# Reading a minibinder interface on an OGFr domain protein

The surface covered by this binder combined exposed nonpolar and aromatic side chains with acidic residues and lysines, spread over helices and loops. It belonged to an opioid growth factor receptor (OGFr) conserved domain-containing protein from Gammaproteobacteria.

Target sequence: MHPINEFYLGLRKTTAFDCTLEDLWALPPSMIGVQYFYIEWLFPVDHASKWNRTVPTLHGDDLLFFQSNPEIQQKFLTSFDRIMHYFGIERVGNQVFADDTLKARGYWLKEVGHQEKKISRIMRSLAWCGQLELAKSLQALALELIVQKGHLKPNTLYIWQHLLDDLQDGLDNQAHPVHLMTP

Starting binder sequence: LRQSLSIVSFKFFLEIAKFFRANLGDPEIARVLRYYARALLEAMRSEPEVSEEDIRRAERLYREIEEALR

The predicted pose of the binder on its target:
């Protein structure tokens, strides 16, 4: 079984820092804000990070298993909710909204401490890993907030506007799941 | 919390230090990892659940990171 799928099913810890999913969910805001490595286990993507080359990427049947497993998808949404609380964003269903803490937690809108890169990773992971409508909602909210706040560099705006465009080609290139366990 | 915050935060620091050593040949990555190490050390100092012993251990590792970049 792929390490990310094992991790989300509670069958293993992270390789590097020996944490369970629940250990990562319990991180306080001070730790969430200053660490990046937890993101790669919580929010898998289609390509390796230049910052941590030991976390495996999801493709093919392993991606399809992640997308179709109800326990994993529920836990993936819990990861989203726990981390996005730090960023002043709350979720209802497949939609996101700014909460009342955004003024204090909106560093990602100002590119302070590379927090905007975490949002980009989370947005890409949602779209890749079976939460496309939530990814679109997060993208739409992020673009709306940039217009209202006016603090981001034009390059970050361009990246967020087009982040999901190239994913559709990658998703289409995943083989149709001949191994799906559906009736 | 299944593990104490002190243990988890120090495990994060150990991993940053390990990854820093593995990437000394890439100055851009090494500088980013030093930044994350310093930020984590300040976060550890700010959390009452992180033991003074684990803070001192992290401070020692941080000094090694600083010296490796001189």

The 70-residue minibinder met the target with two helices and nearby loops. Its variants formed a ranked series, each made from and compared with the running best, initially the starting design. All structures and binding outcomes were computed, not measured.

## 1. Gln3→Ala

Binder Gln3, in the N-terminal loop, hydrogen-bonded to the target's Asp18 backbone and to Asp23, against which it also rested. In the prediction, Gln3→Ala appeared to impair binding. Alanine kept only the bond from its own backbone to Asp23, suggesting that the glutamine side chain helped secure this loop.

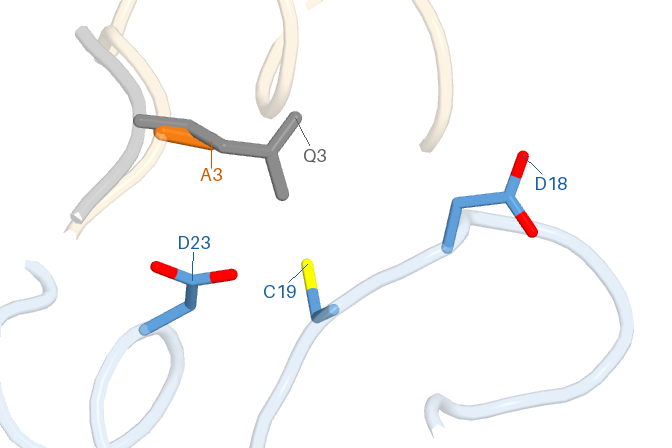
Gln3→Ala, with the old side chain in gray, the new one in orange, and target Asp18, Cys19 and Asp23 in blue. In every panel, a dashed line is a polar contact in that particular model; only those that persist from model to model count as bonds in the text.

## 2. Gln3→Lys

The binder glutamine linking target Asp18 and Asp23 next became lysine. The Gln3→Lys variant showed reduced predicted binding. Lysine formed a salt bridge with Asp18, but lost the side-chain contacts with Asp23 and sat near target Lys13. That loss and the like-charge repulsion probably outweighed the new attraction.

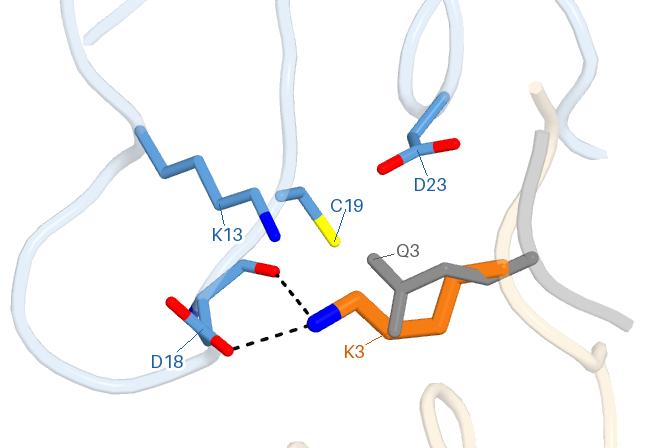
Gln3→Lys beside target Lys13, Asp18 and Asp23.

## 3. Phe19→Leu and Val32→Glu

Binder Phe19, in helix 1, touched target Phe37, Trp51 and Asn52, while Val32, in binder helix 2, also met Trp51. Predicted affinity improved over the running best, and both edits were carried forward.

Leu19 kept Phe37 and Asn52. Glu32 still lay against Trp51 and added salt bridges to target Lys50 and Lys117. Charge pairing was a plausible reason for the gain, although neither edit was tested alone.

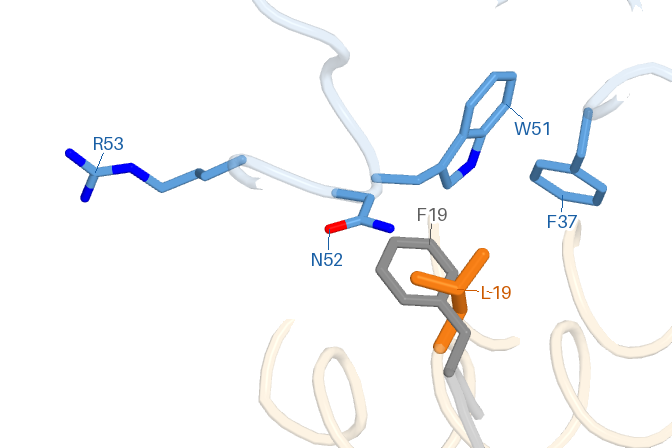
Phe19→Leu with target Phe37, Trp51, Asn52 and Arg53.

## 4. Gln3→Phe and Phe12→Arg

Binder Gln3 held target Asp18 and Asp23, and Phe12, in binder helix 1, nestled against target Phe17, Leu24 and Leu27. My read of the prediction was a large loss in affinity. The variant could not be placed reliably on the target, so its contacts were unknown. Losing the amide, putting a charge among nonpolar residues, or both could have been responsible.

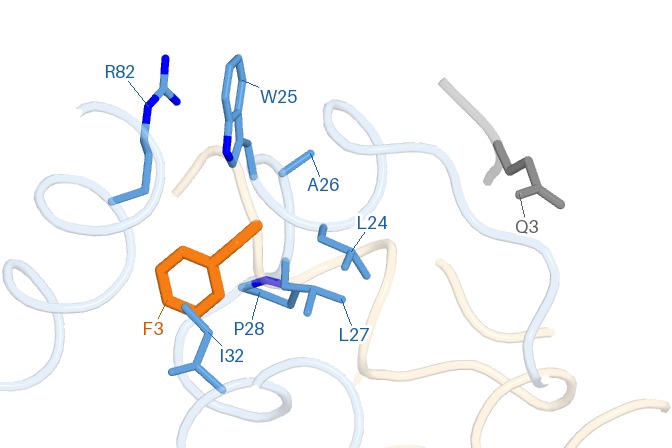
Gln3→Phe, with the variant overlaid on the earlier design's pose, near target Leu24, Trp25, Ala26 and Leu27.

## 5. Leu5→Trp

Leu5, early in binder helix 1, lay against target Pro28 and Met31. Versus the running best, Leu5→Trp was predicted to bind more weakly. Tryptophan touched target Ala26, Leu27 and Pro28 but left Met31, and binder Arg2, Gln3 and Phe12 each lost some packing. The bulky ring may have unsettled its neighbours.

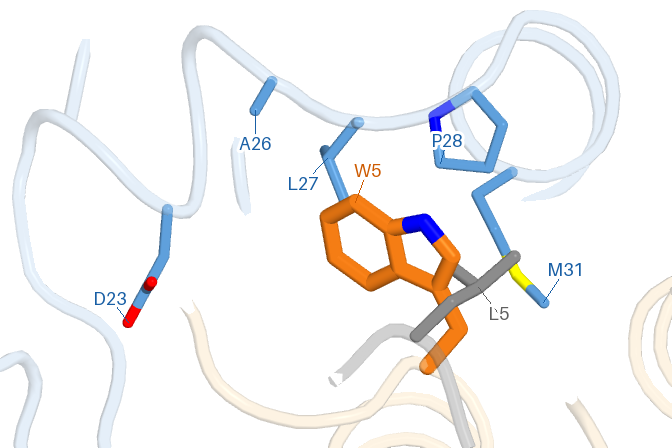
Leu5→Trp among target Ala26, Leu27, Pro28 and Met31.

## 6. Phe12→Leu

Binder Phe12, whose ring contacted target Phe17, Leu24 and Leu27, became leucine. The edit appeared to improve modelled binding and was carried forward. Leu12 touched only Phe17, so the contacts did not explain the gain. A smaller nonpolar side chain may simply have been easier to accommodate.

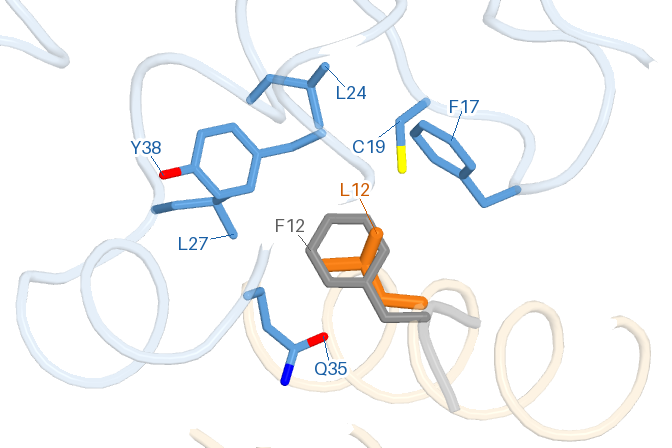
Phe12→Leu with target Phe17, Leu24, Leu27 and Gln35.

## 7. Leu1→Ser

Leu1, at the binder's N terminus, had no lasting contact with the target. The Leu1→Ser variant showed essentially unchanged predicted binding and was not kept. Serine found no steady partner either, which probably explained why the change in polarity mattered so little.

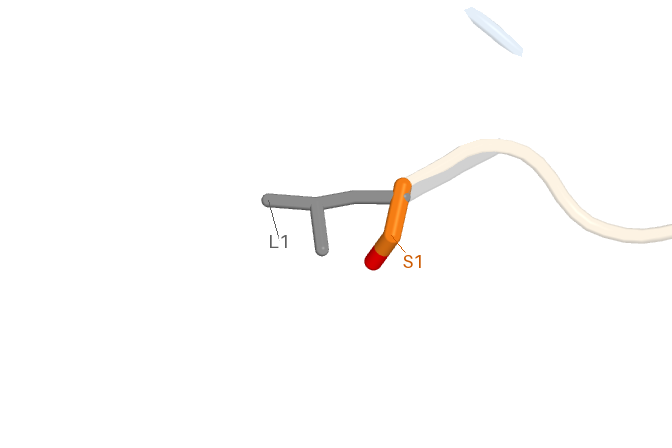
Leu1→Ser, with no target residue near enough to be drawn.

## 8. Leu40→Ile

Leu40, in binder helix 2, sat against target Met31 and Gln35. With Leu40→Ile, predicted affinity diminished versus the running best.

Isoleucine kept those partners and added target Val34. Some packing was gained elsewhere, but the losses included binder Glu32's salt bridge to target Lys50 and binder Tyr36's backbone hydrogen bond to target Gln35. Isoleucine branches closer to the backbone than leucine, which may have altered how the helix sat.

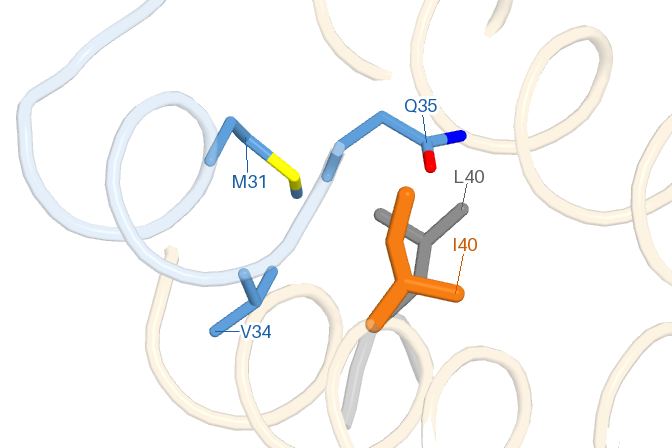
Leu40→Ile beside target Met31, Val34 and Gln35.

## 9. Gln3→Ile and Glu47→Asp

Both positions lay in binder loops: Gln3 bonded to target Asp18 and Asp23, while Glu47 touched target Pro28 and hydrogen-bonded to Ser30. I read the computed result as a probable large loss in affinity.

Ile3 merely rested on Asp23, Asp47 had no steady partner, and the binder shifted on the target. Isoleucine's side chain cannot hydrogen-bond and aspartate has less reach than glutamate, so either edit could have loosened an anchor.

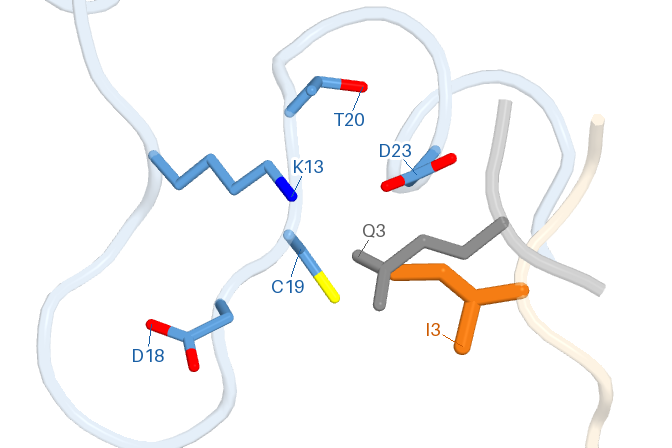
Gln3→Ile near target Lys13, Asp18 and Asp23.

## 10. Arg2→His and Leu5→Tyr

Arg2, in the binder's N-terminal loop, lay along target Glu22, Asp23 and Ala26, and binder Leu5 covered target Pro28 and Met31. Against the running best, predicted binding was much weaker.

His2 no longer reached Asp23. Tyr5 kept leucine's partners and hydrogen-bonded to target Ser30, while binder Leu33 lost target Trp51. Less positive charge beside the acidic residues or excess bulk at position 5 might have contributed, but the two could not be separated.

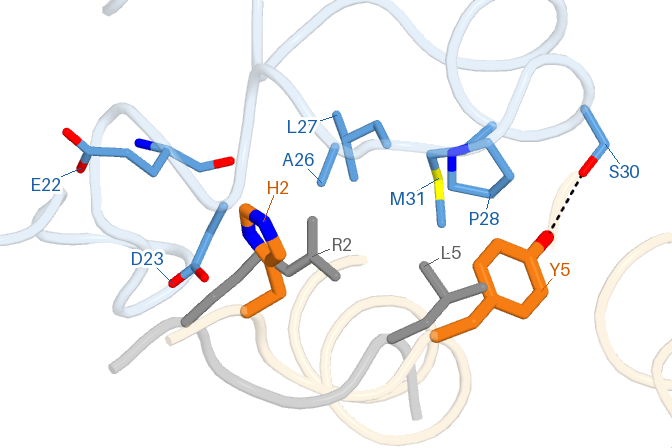
Arg2→His and Leu5→Tyr with target Glu22, Asp23, Ala26, Pro28, Ser30 and Met31.

## 11. Gln3→Tyr

Tyrosine replaced the binder glutamine that spanned the target's Asp18 backbone and Asp23. Gln3→Tyr appeared to impair predicted binding severely. Tyrosine hydrogen-bonded to target Lys13 and Asp18, but held Asp23 only through its own backbone. The new bonds apparently could not substitute for the geometry of the smaller amide.

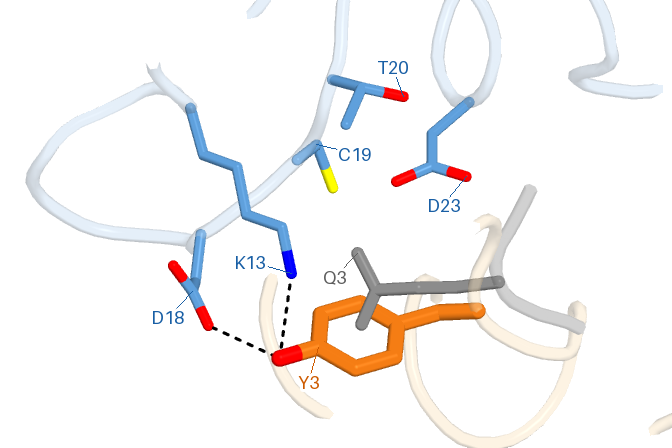
Gln3→Tyr beside target Lys13, Asp18 and Asp23.

## 12. Glu15→Tyr

Glu15, in binder helix 1, touched target Ala16 and Phe17 and hydrogen-bonded to target Asn52. The Glu15→Tyr variant showed improved predicted binding and became the running best.

Tyrosine preserved those interactions and reached target Phe37, while binder Leu19 regained target Trp51. An aromatic ring probably suited this largely nonpolar patch better than a carboxylate, with the hydroxyl still available for hydrogen bonding.

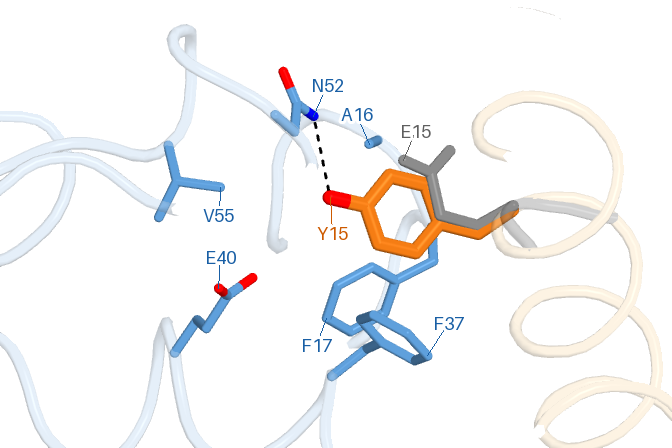
Glu15→Tyr among target Ala16, Phe17, Phe37 and Asn52.

## 13. Ala39→Glu

Ala39, in binder helix 2, contacted target Val34. With Ala39→Glu, predicted affinity stayed near that of the running best, and the edit was not kept. Glutamate also touched Val34 but formed no salt bridge, so its charge seemingly added little.

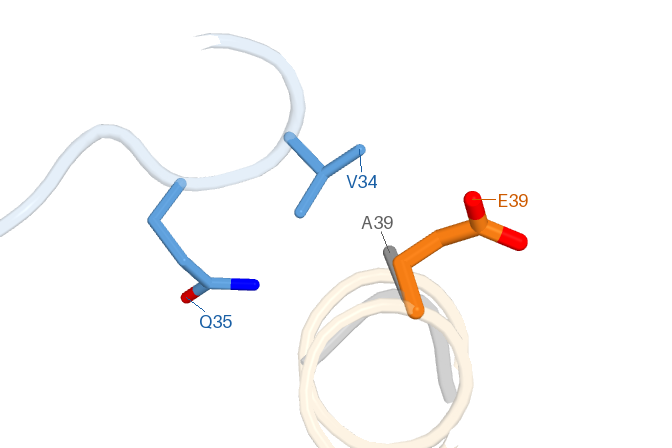
Ala39→Glu next to target Val34 and Gln35.

## 14. Gln3→Lys and Ile16→Gln

Binder Gln3 engaged target Asp18 and Asp23, and Ile16, in binder helix 1, leaned on target Phe37. My read on this pair was a large drop in expected affinity.

Lys3 formed a salt bridge with Asp23 but again lay near target Lys13. Gln16 stayed against Phe37, placing a polar group by a nonpolar ring. Lysine had already fared poorly alone, but in an earlier design, so each edit's share remained uncertain.

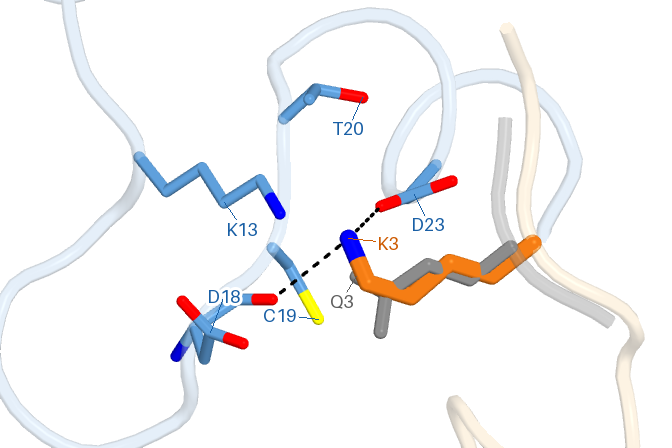
Gln3→Lys with target Lys13, Asp18, Thr20 and Asp23.

## 15. Leu12→Met and Leu40→Val

Binder Leu12 touched target Phe17, and binder Leu40 met target Met31 and Gln35. Compared with the running best, modelled binding was weaker.

Met12 added target Leu27, whereas Val40 lost Met31. As with isoleucine at position 40, binder Tyr36 lost its backbone hydrogen bond to target Gln35. This fitted a cost for branching near the backbone, though methionine could also have contributed.

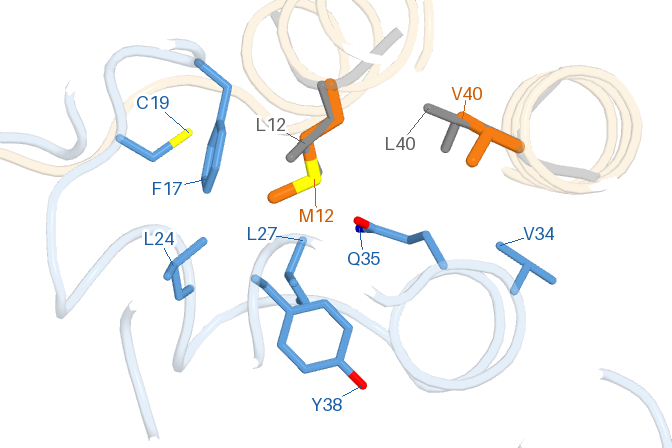
Leu12→Met and Leu40→Val near target Phe17, Leu27, Val34 and Gln35.

## 16. Asn23→Phe and Ala43→Trp

Asn23, in binder helix 1, hydrogen-bonded to the backbone of target Trp51. Ala43, in binder helix 2, fitted against target Ser30 and Met31. Together, the edits appeared to impair computed binding greatly.

Phe23 touched Trp51 without the hydrogen bond. Trp43 kept alanine's partners and bonded to Ser30, but binder Leu5 and Ser9 both lost Met31. Crowding around that methionine, the missing bond to Trp51, or both may have been to blame.

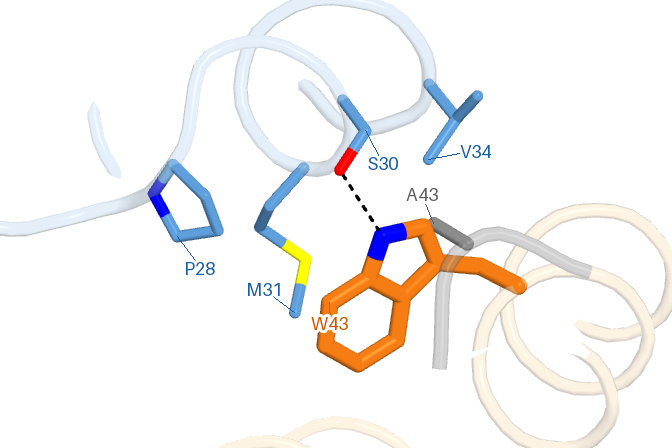
Ala43→Trp beside target Pro28, Ser30, Met31 and Val34.

## 17. Tyr35→Asp

Tyr35, in binder helix 2, rested against target His114. The Tyr35→Asp variant showed about the same predicted binding and was not carried forward. Aspartate made no persistent contact with the target, suggesting that the His114 contact had contributed little.

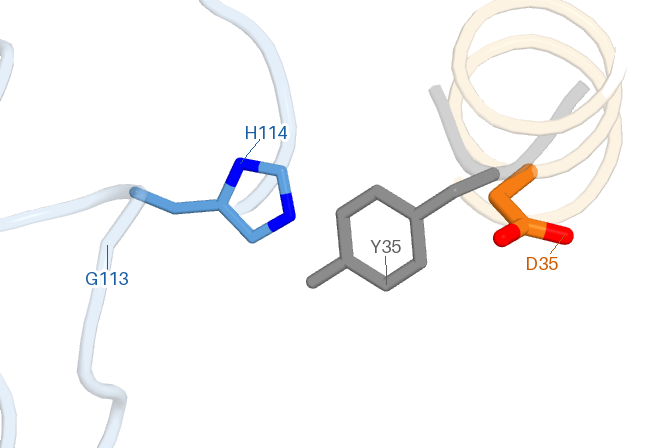
Tyr35→Asp with target Gly113 and His114.

## 18. Tyr36→Ile

Binder Tyr36, in helix 2, lay against the target's own Tyr36 and Phe37, and its backbone hydrogen-bonded to target Gln35. Predicted binding for Tyr36→Ile was roughly equivalent to that of the running best, and the edit was not kept.

Isoleucine touched Gln35 and Phe37, and binder Leu40 gained target Val34, but polar links to target Gln35, Lys50 and Trp51 disappeared. New packing may have compensated, although the contacts did not clearly explain the tie.

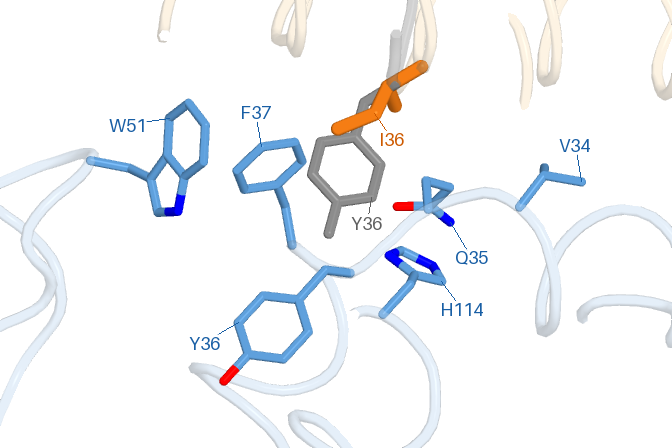
Tyr36→Ile among target Gln35, Tyr36, Phe37 and Trp51.

## The overall best and what the predictions favored

The overall best came from trial 12 and carried Phe12→Leu, Glu15→Tyr, Phe19→Leu and Val32→Glu. Its predicted binding was far better than that of the start, and its interface was modelled with confidence.

Final binder sequence: LRQSLSIVSFKLFLYIAKLFRANLGDPEIARELRYYARALLEAMRSEPEVSEEDIRRAERLYREIEEALR

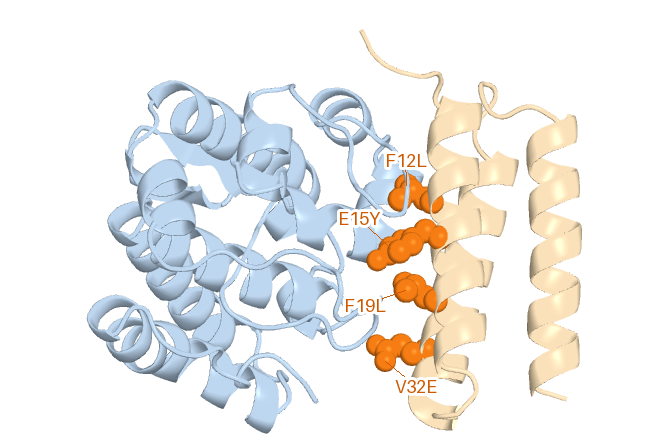
The final complex, with the target in pale blue, the binder in pale orange, and side chains that differ from the start as orange spheres.

At target Asp18 and Asp23, the predictions favored glutamine at binder position 3 over every replacement tried. Across target Phe17, Phe37 and Trp51, they favored a largely nonpolar helix face of binder Leu12, Tyr15, Ile16 and Leu19, with tyrosine also bonding to target Asn52. Binder Glu32 complemented target Lys50 and Lys117, though its benefit was seen only together with Leu19.

Around target Met31, the predictions favored leucine at binder positions 5 and 40. The best design also retained a positive Arg2, a small Ala43, and hydrogen-bonding Asn23 and Glu47. Support for these, as for Ile16, came only from paired edits. Binder positions 1, 35, 36 and 39 each tolerated the one substitution tried.

The predictions argued against replacing binder Gln3, putting large rings near target Pro28 and Met31, or using a β-branched residue at binder position 40. More tentatively, they disfavored charged or polar side chains at binder positions 12 and 16. Extra contacts alone were an unreliable guide, since a side chain that reached further often cost other residues their hold on the target.